# Side-chain swaps in a minibinder against Serratia YmgB/AriR

The target was the biofilm development protein YmgB/AriR from Serratia.

Target sequence: MRHSIRQTAKEISEYFNTSDAETRQHAPTLTALVSEMVQDGQPVSNKTLVARLVHKLELESDERQLHNYRLVLEHLLIKNADAAGQ

Starting minibinder: SPEQEAMLKVLKEIIEFAKIQQKKFKEGKITEEELLKAFQKFEEEMKKKIDPQYHEALPLVLDAHFRFIVENN

Co-folded model of the target and the binder:
């Protein structure tokens, strides 16, 4: 109890000091997603990433992780638009 | 398979490379243009280490890390 409370307080303090830019966490999330697909022996492309990401969004209940998945999706959709618009 | 193992190794190398570049950029040791050139050179080097089936994924991951560094400096 005492140890857990102190550790939680330290984690909260460190979070505010180190991770205030939460809206831009898509890079670690995309990297983990690609790693997961490689481990599964699946092809990795824009299309397969989007399909897997939609599946993750359907199953995930953690709002921070849902936010990260939405940022990854936004990134992938911007990449498609840039390829078309240049 | 050895192709999967090579790609997983490259993903680890991307994470390590991005951490080094982020530190340099936040400390003002490199400009955004220098950061971009470093990422482009790194991409060319990593592309040689992975199977063509992963060539599409490589720029997607690297571009995400580049944007993360620039936007969270």
């Amino acid at each position: 109890m005492r140890h857990s409370i102190r550790q939680t307080a330290k984690e909260i303090s460190e979070y505010f000091n180190t991770s205030d830019a939460e809206t831009r966490q898509h890079a670690p999330t995309l990297t983990a997603l690609v790693s997961e697909m490689v481990q599964d022996g699946q092809p990795v492309s824009n299309k397969t990433l989007v399909a897997r990401l939609v599946h993750k969004l359907e199953l995930e209940s953690d709002e921070r992780q849902l936010h990260n998945y939405r940022l990854v999706l936004e990134h992938l959709l911007i990449k498609n638009a840039d390829a078309a618009g240049q | 398979s050895p192709e999967q193992e090579a790609m997983l190794k490259v993903l680890k190398e991307i994470i390590e490379f991005a951490k080094i570049q982020q530190k340099k950029f936040k400390e003002g040791k490199i400009t955004e243009e220098e950061l971009l050139k470093a990422f482009q050179k790194f991409e060319e080097e990593m592309k040689k280490k992975i199977d063509p089936q992963y060539h599409e994924a490589l720029p997607l991951v690297l571009d995400a890390h580049f944007r993360f560094i620039v936007e969270n400096n």

All structures and outcomes described here were computed, and none was measured.

## L8F/L11V/A64V

In the binder's first helix, Leu8 rested on target Ser35 and Val38, and Leu11 on Thr31, Val34 and Ser35. Binder Ala64, in the third helix, touched target Ala27 and His75 and hydrogen-bonded to His26 through its backbone. With these swaps, predicted binding was far poorer, and the starting design remained the template. No reliable pose emerged, perhaps because three nonpolar contacts had been reshaped at once.

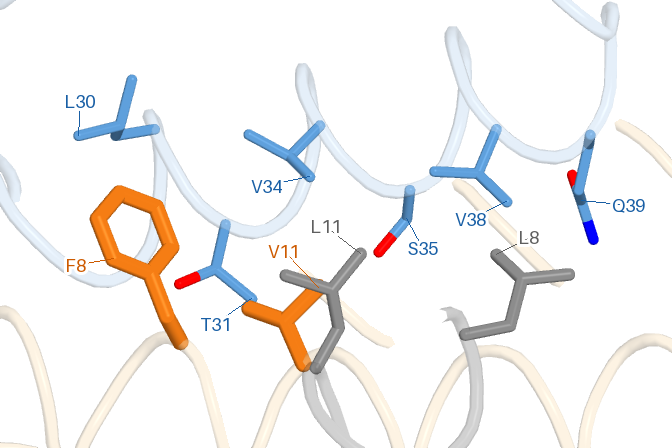
L11V and L8F near target Thr31, Val34, Ser35 and Val38, with old side chains gray, new ones orange and target residues blue. In every panel, a dashed line is a polar contact in that particular model; only those that persist from model to model count as bonds in the text.

## L11R/F68W/N72Q

Besides Leu11, this variant replaced binder Phe68, which lay against target Arg24, Gln25 and Ala27, and Asn72, which grazed Arg24. Engineered into the template, the swaps greatly loosened predicted binding and were dropped. The pose was uncertain, but placing a charge against target Val34 may have been costly.

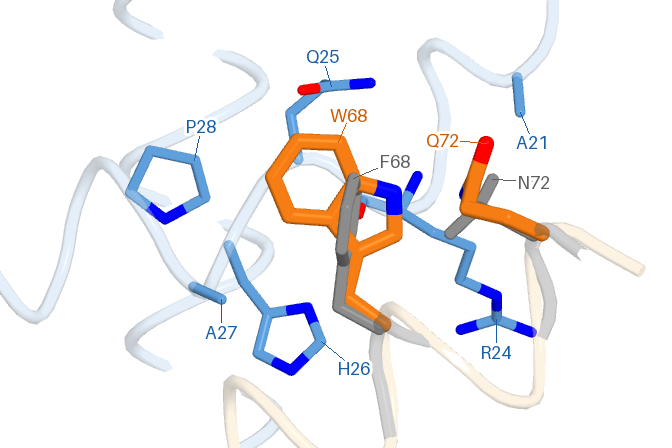
F68W and N72Q laid onto the earlier pose, beside target Arg24, Gln25 and Ala27.

## L8F/L11M/Y54R

Both first-helix leucines were exchanged along with binder Tyr54, which covered target Val38 and Val44. The computed verdict was a large loss, without a dependable pose, and the template stood. Arginine probably suited those two valines less than an aromatic ring did.

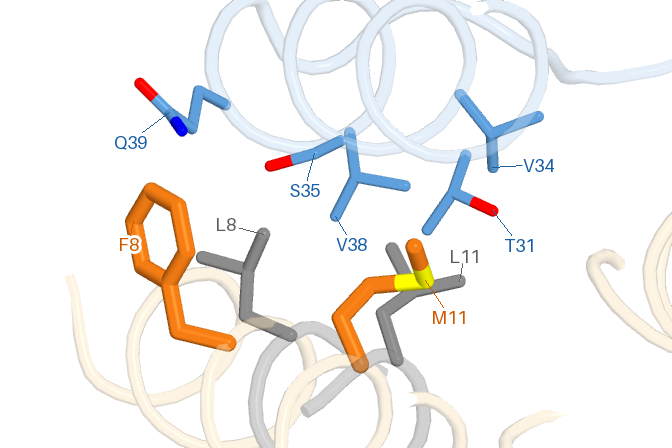
L11M and L8F laid onto the earlier pose, near target Val34, Ser35 and Val38.

## L11Q/R67E/E71R

This variant made Leu11 polar and reversed two binder charges near target Arg24: the like-charged Arg67 and the salt-bridging Glu71. The resulting binder plausibly bound far worse, according to the prediction, and was set aside. It had no convincing pose, and any relief from repulsion may have been outweighed by losing the leucine and the original salt bridge.

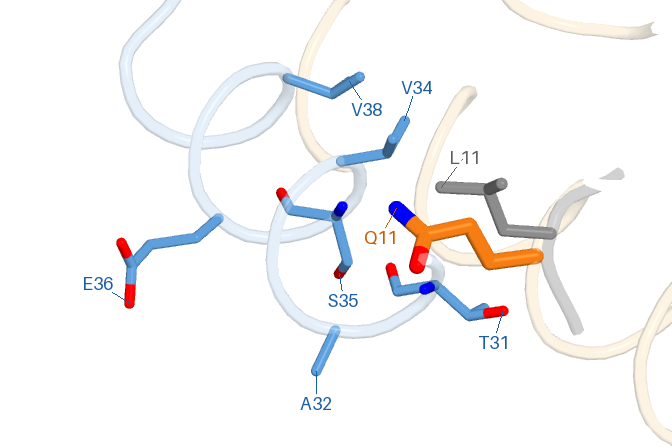
L11Q laid onto the earlier pose, facing target Thr31, Val34 and Ser35.

## E56L/V61Y/D63N

In the third helix, binder Glu56 touched target Ser45 and hydrogen-bonded to the Asn46 backbone, Val61 met Thr31 and Val34, and Asp63 brushed His75 and Lys79. Introduced into the template, the swaps severely impaired modelled binding and were discarded. The pose was unresolved; leucine could not supply the hydrogen bond, and tyrosine may have overfilled the valine's space.

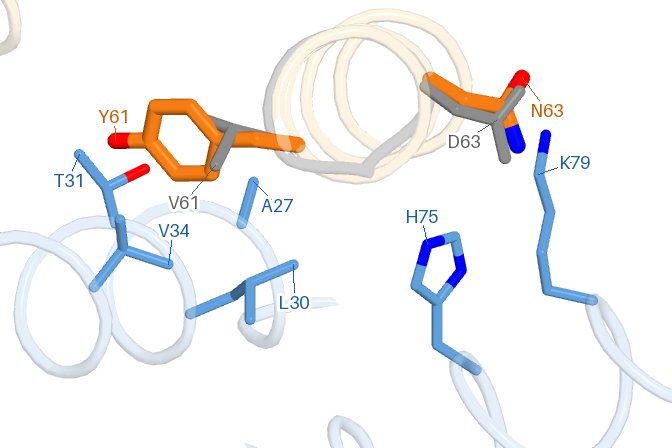
V61Y and D63N laid onto the earlier pose, near target Thr31, Val34, His75 and Lys79.

## L11V/I15F/L60I

Leu11 was shortened alongside swaps at binder Ile15, which touched target Thr31, and Leu60, which sat against Asn46, Leu76 and Lys79. Binding was expected to be much poorer, so the template was retained. No trustworthy pose formed. All three replacements were hydrophobic, suggesting that shape mattered as well as nonpolar character.

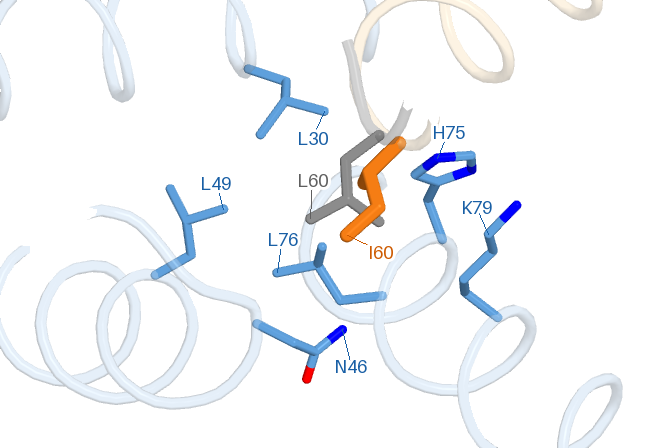
L60I laid onto the earlier pose, among target Asn46, Leu76 and Lys79.

## L8F/Q53T/N72Q

Leu8, on target Ser35 and Val38, was enlarged while two marginal binder residues changed: Gln53 near target Val44 and Asn72 near Arg24. Together the swaps loosened predicted binding and were not kept. Phe8 additionally reached target Ile5, Thr8 and Gln39, binder Ile15 picked up Phe16, and the marginal positions stayed marginal. These broader contacts did not explain the decline.

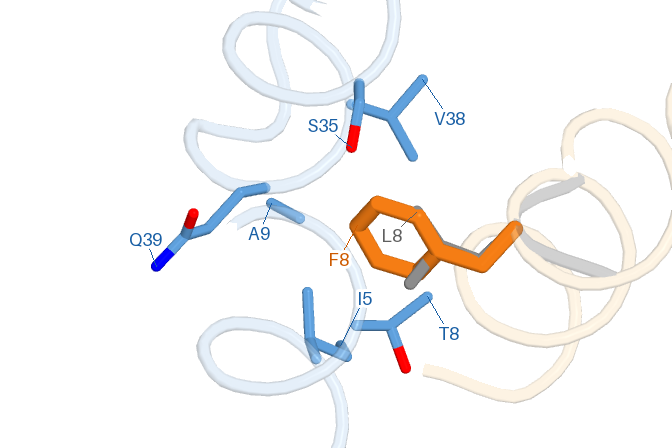
L8F, with the old binder laid onto the new pose, near target Ile5, Thr8, Ser35 and Val38.

## E56S/A64I/E71R

These swaps removed the binder side chains that bonded to target Asn46 and Arg24, and enlarged Ala64 beside Ala27 and His75. The calculation returned a loss, leaving the template unchanged. Ile64 extended to target Leu30 and Val72 but lacked the backbone hydrogen bond to His26, Ser56 only skimmed Val44, and Arg71 found no stable partner. The lost polar bonds probably outweighed the added packing.

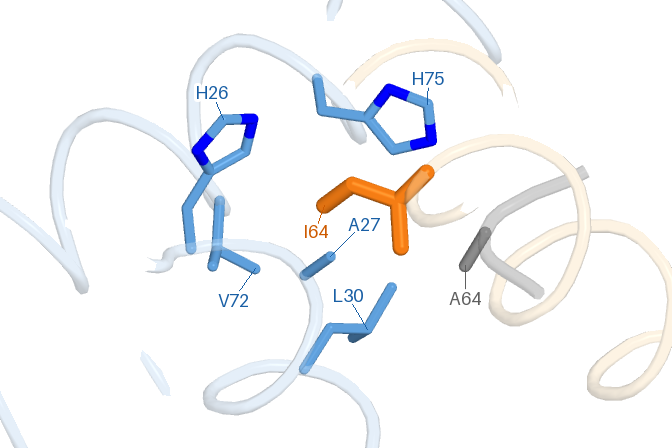
A64I among target His26, Ala27, Leu30, Val72 and His75.

## L8T/L60H/A64Q

Polar side chains replaced binder Leu8, Leu60 and Ala64, whose partners included target Val38, Leu76 and Ala27, respectively. This variant was predicted to bind far worse and was abandoned. It found no credible pose, consistent with the cost of burying polar groups against nonpolar surface.

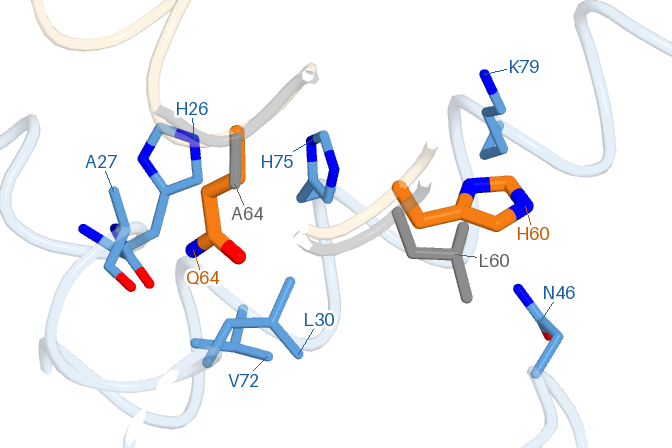
L60H and A64Q laid onto the earlier pose, near target Ala27, Asn46, His75 and Lys79.

## I15V/R67Q/F68M

Binder Ile15 had touched target Thr31, Arg67 had stood near the like charge of Arg24, and Phe68 had covered Arg24, Gln25 and Ala27. These swaps boosted predicted binding, and the variant became the template. Gln67 lay against target His26 and hydrogen-bonded to His75, Met68 settled on Ala27 and Pro28, and Val15 only grazed Thr31. Trading repulsion for a hydrogen bond was a plausible cause, although no swap was tested alone.

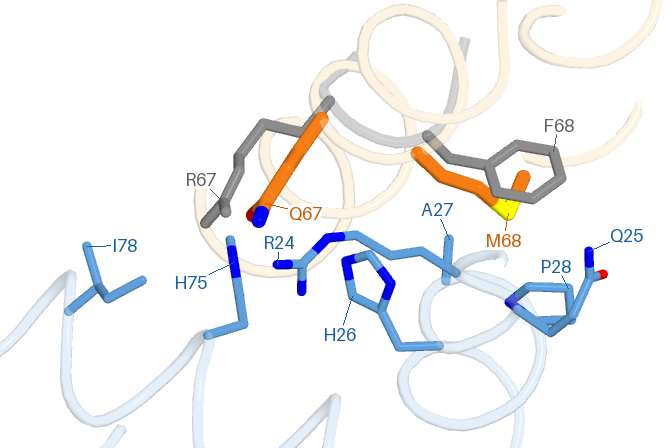
F68M and R67Q beside target Arg24, His26, Ala27, Pro28 and His75.

## D63E/H65Y/Q67R

In the new template, binder Asp63 formed a salt bridge with target Lys79, His65 touched Ala27 and hydrogen-bonded to Thr31, and Gln67 bonded to His75. With all three replaced, predicted binding was comparable, and the template was kept. Glu63 preserved the bridge, while Tyr65 held the Thr31 bond and reached target Ile12 and Phe16. Arg67 lost the His75 bond, so gains and losses may have cancelled.

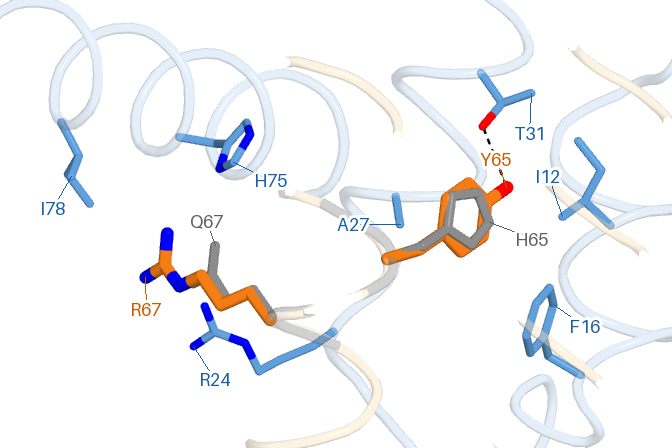
H65Y and Q67R, with the old binder laid onto the new pose, near target Ile12, Phe16, Thr31 and His75.

## L11Y/E56R/A57L

Larger residues replaced binder Leu11 against target Val34, Glu56 beside Ser45 and Asn46, and Ala57 against Val44. Built into the template, they sharply weakened modelled binding and were dropped. Crowding was a possible cause, though no firm pose was available to show it.

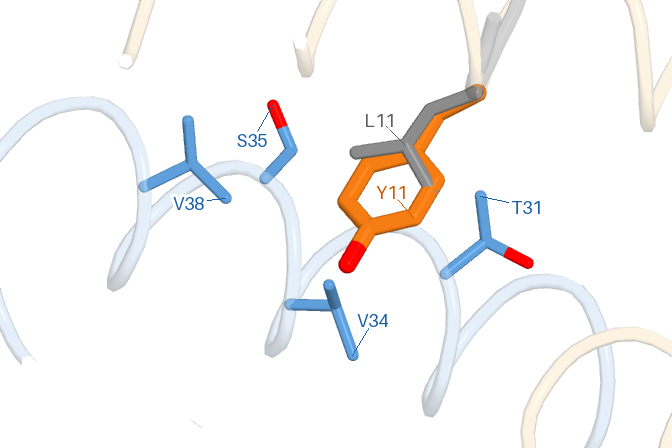
L11Y laid onto the earlier pose, near target Thr31, Val34, Ser35 and Val38.

## K12D/F25L/P59G

Binder Lys12 and Phe25, in the first helix, and Pro59, in the third, had no persistent target contacts. The computed verdict was a gain, and this variant became the template. The new residues likewise made no lasting contacts, but binder Val61 now reached target Leu30. A subtle adjustment of the helices may have helped, though the contacts did not establish a cause.

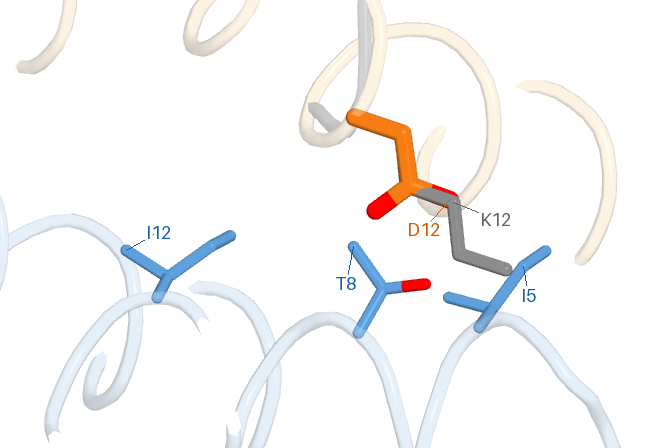
K12D, with the old binder laid onto the new pose, shown with target Ile5, Thr8 and Ile12.

## Q4W/K19M/N72Y

Binder Gln4 and Asn72 hydrogen-bonded to the backbones of target Val38 and Arg24, respectively, while Lys19 brushed Tyr15. With the swaps in place, the binder was expected to bind much worse, and the template stood. Trp4 still touched Val38, but both hydrogen bonds vanished and Met19 had no steady partner. The pose shifted, and binder Met68 left target Gln25 and His26, suggesting that the two amides had anchored the ends of the interface.

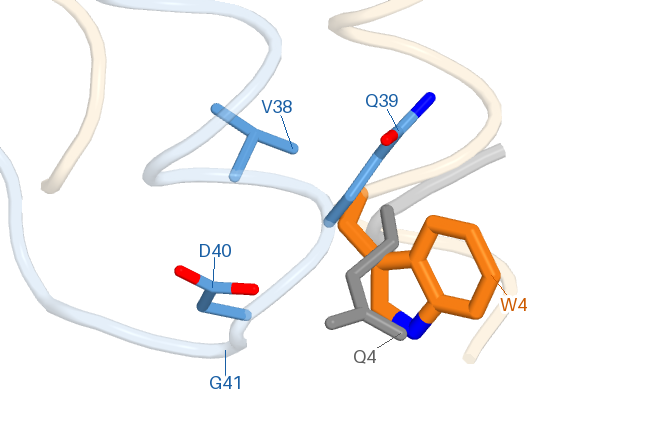
Q4W near target Val38, Gln39, Asp40 and Gly41.

## Q4L/D12M/M68Q

This variant altered binder Gln4 at target Val38, the noncontacting Asp12, and Met68, now spread across target Phe16 and Arg24 through Pro28. The swaps badly impaired predicted binding and were rejected. No secure pose remained, possibly because leucine could not hydrogen-bond to Val38 and glutamine matched the methionine's site poorly.

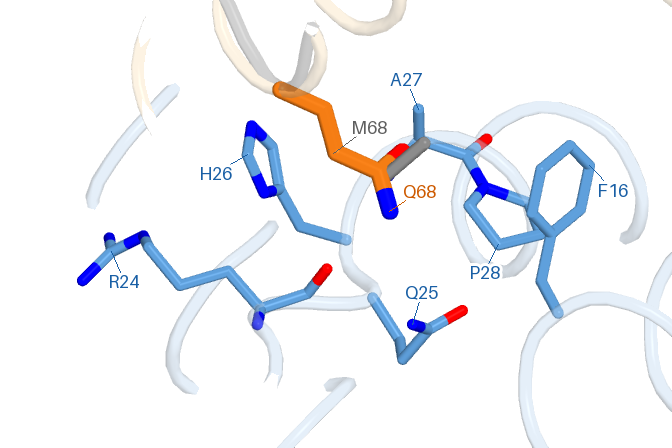
M68Q laid onto the earlier pose, near target Phe16 and Arg24 through Pro28.

## D12K/K19R/M68L

Binder position 12 reverted to lysine, Lys19 near target Tyr15 became arginine, and the broadly contacting Met68 became leucine. Binding was predicted to be similar, and the template was retained. Leu68 covered only target Gln25, His26 and Ala27, and binder Asn72 lost its bond to Arg24. A smaller nonpolar footprint seemed tolerable, and Asp12 appeared dispensable.

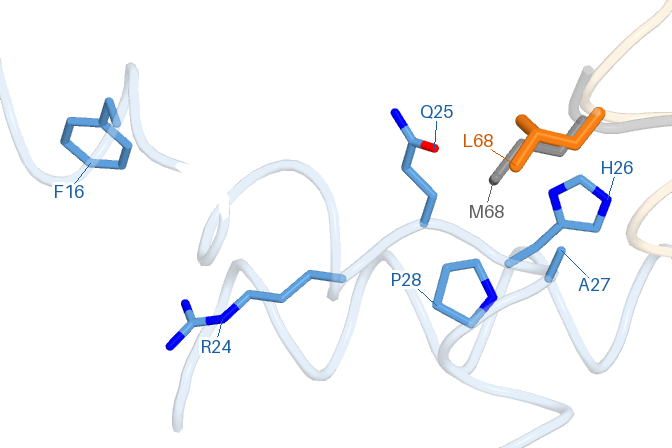
M68L near target Phe16, Gln25, His26 and Ala27.

## E5N/L11I/V61H

Binder Glu5 had no steady contact, whereas Leu11 and Val61 both pressed on target Thr31 and Val34. Placed in the template, the swaps greatly loosened predicted binding and were not adopted. The binder took a different pose, with Ile11 and His61 both against target Leu73 and Leu77, suggesting that the original central packing no longer fitted.

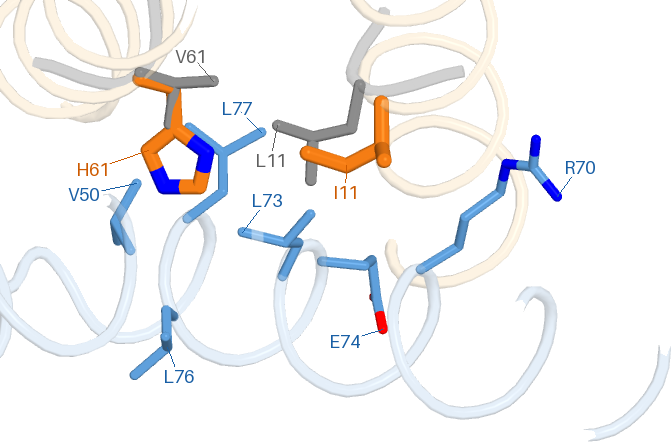
V61H and L11I, with the old binder laid onto the new pose, near target Val50, Arg70, Leu73 and Leu77.

## What the target favored

The best design combined I15V/R67Q/F68M with K12D/F25L/P59G. It had a confidently modelled interface and was predicted to bind far better than the starting design.

Final sequence: SPEQEAMLKVLDEIVEFAKIQQKKLKEGKITEEELLKAFQKFEEEMKKKIDPQYHEALGLVLDAHFQMIVENN

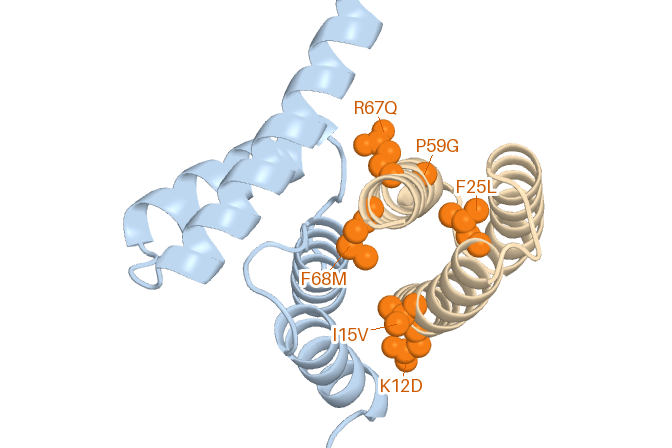
The final complex, with the target pale blue, the binder pale orange and side chains differing from the start as orange spheres.

The predictions favored a closely fitted nonpolar center: binder Met7, Leu8, Leu11, Tyr54 and Val61 over target Leu30, Thr31, Val34 and Val38, with Leu60 against Leu76 and small alanines at 57 and 64. Every variant replacing Leu11 fared far worse, although each carried other swaps. At position 68, methionine or leucine suited the surface around target Ala27.

Around this center, the predictions favored hydrogen bonds from binder Gln4 and Glu56 to the target backbone at Val38 and Asn46, from position 65 to Thr31, and from a neutral Gln67 to His75. Acidic side chains at 63 and 71 complemented target Lys79 and Arg24. The models argued against polar or bulky residues in the center and against giving up several peripheral bonds together, and extra contacts alone did not ensure better predicted binding.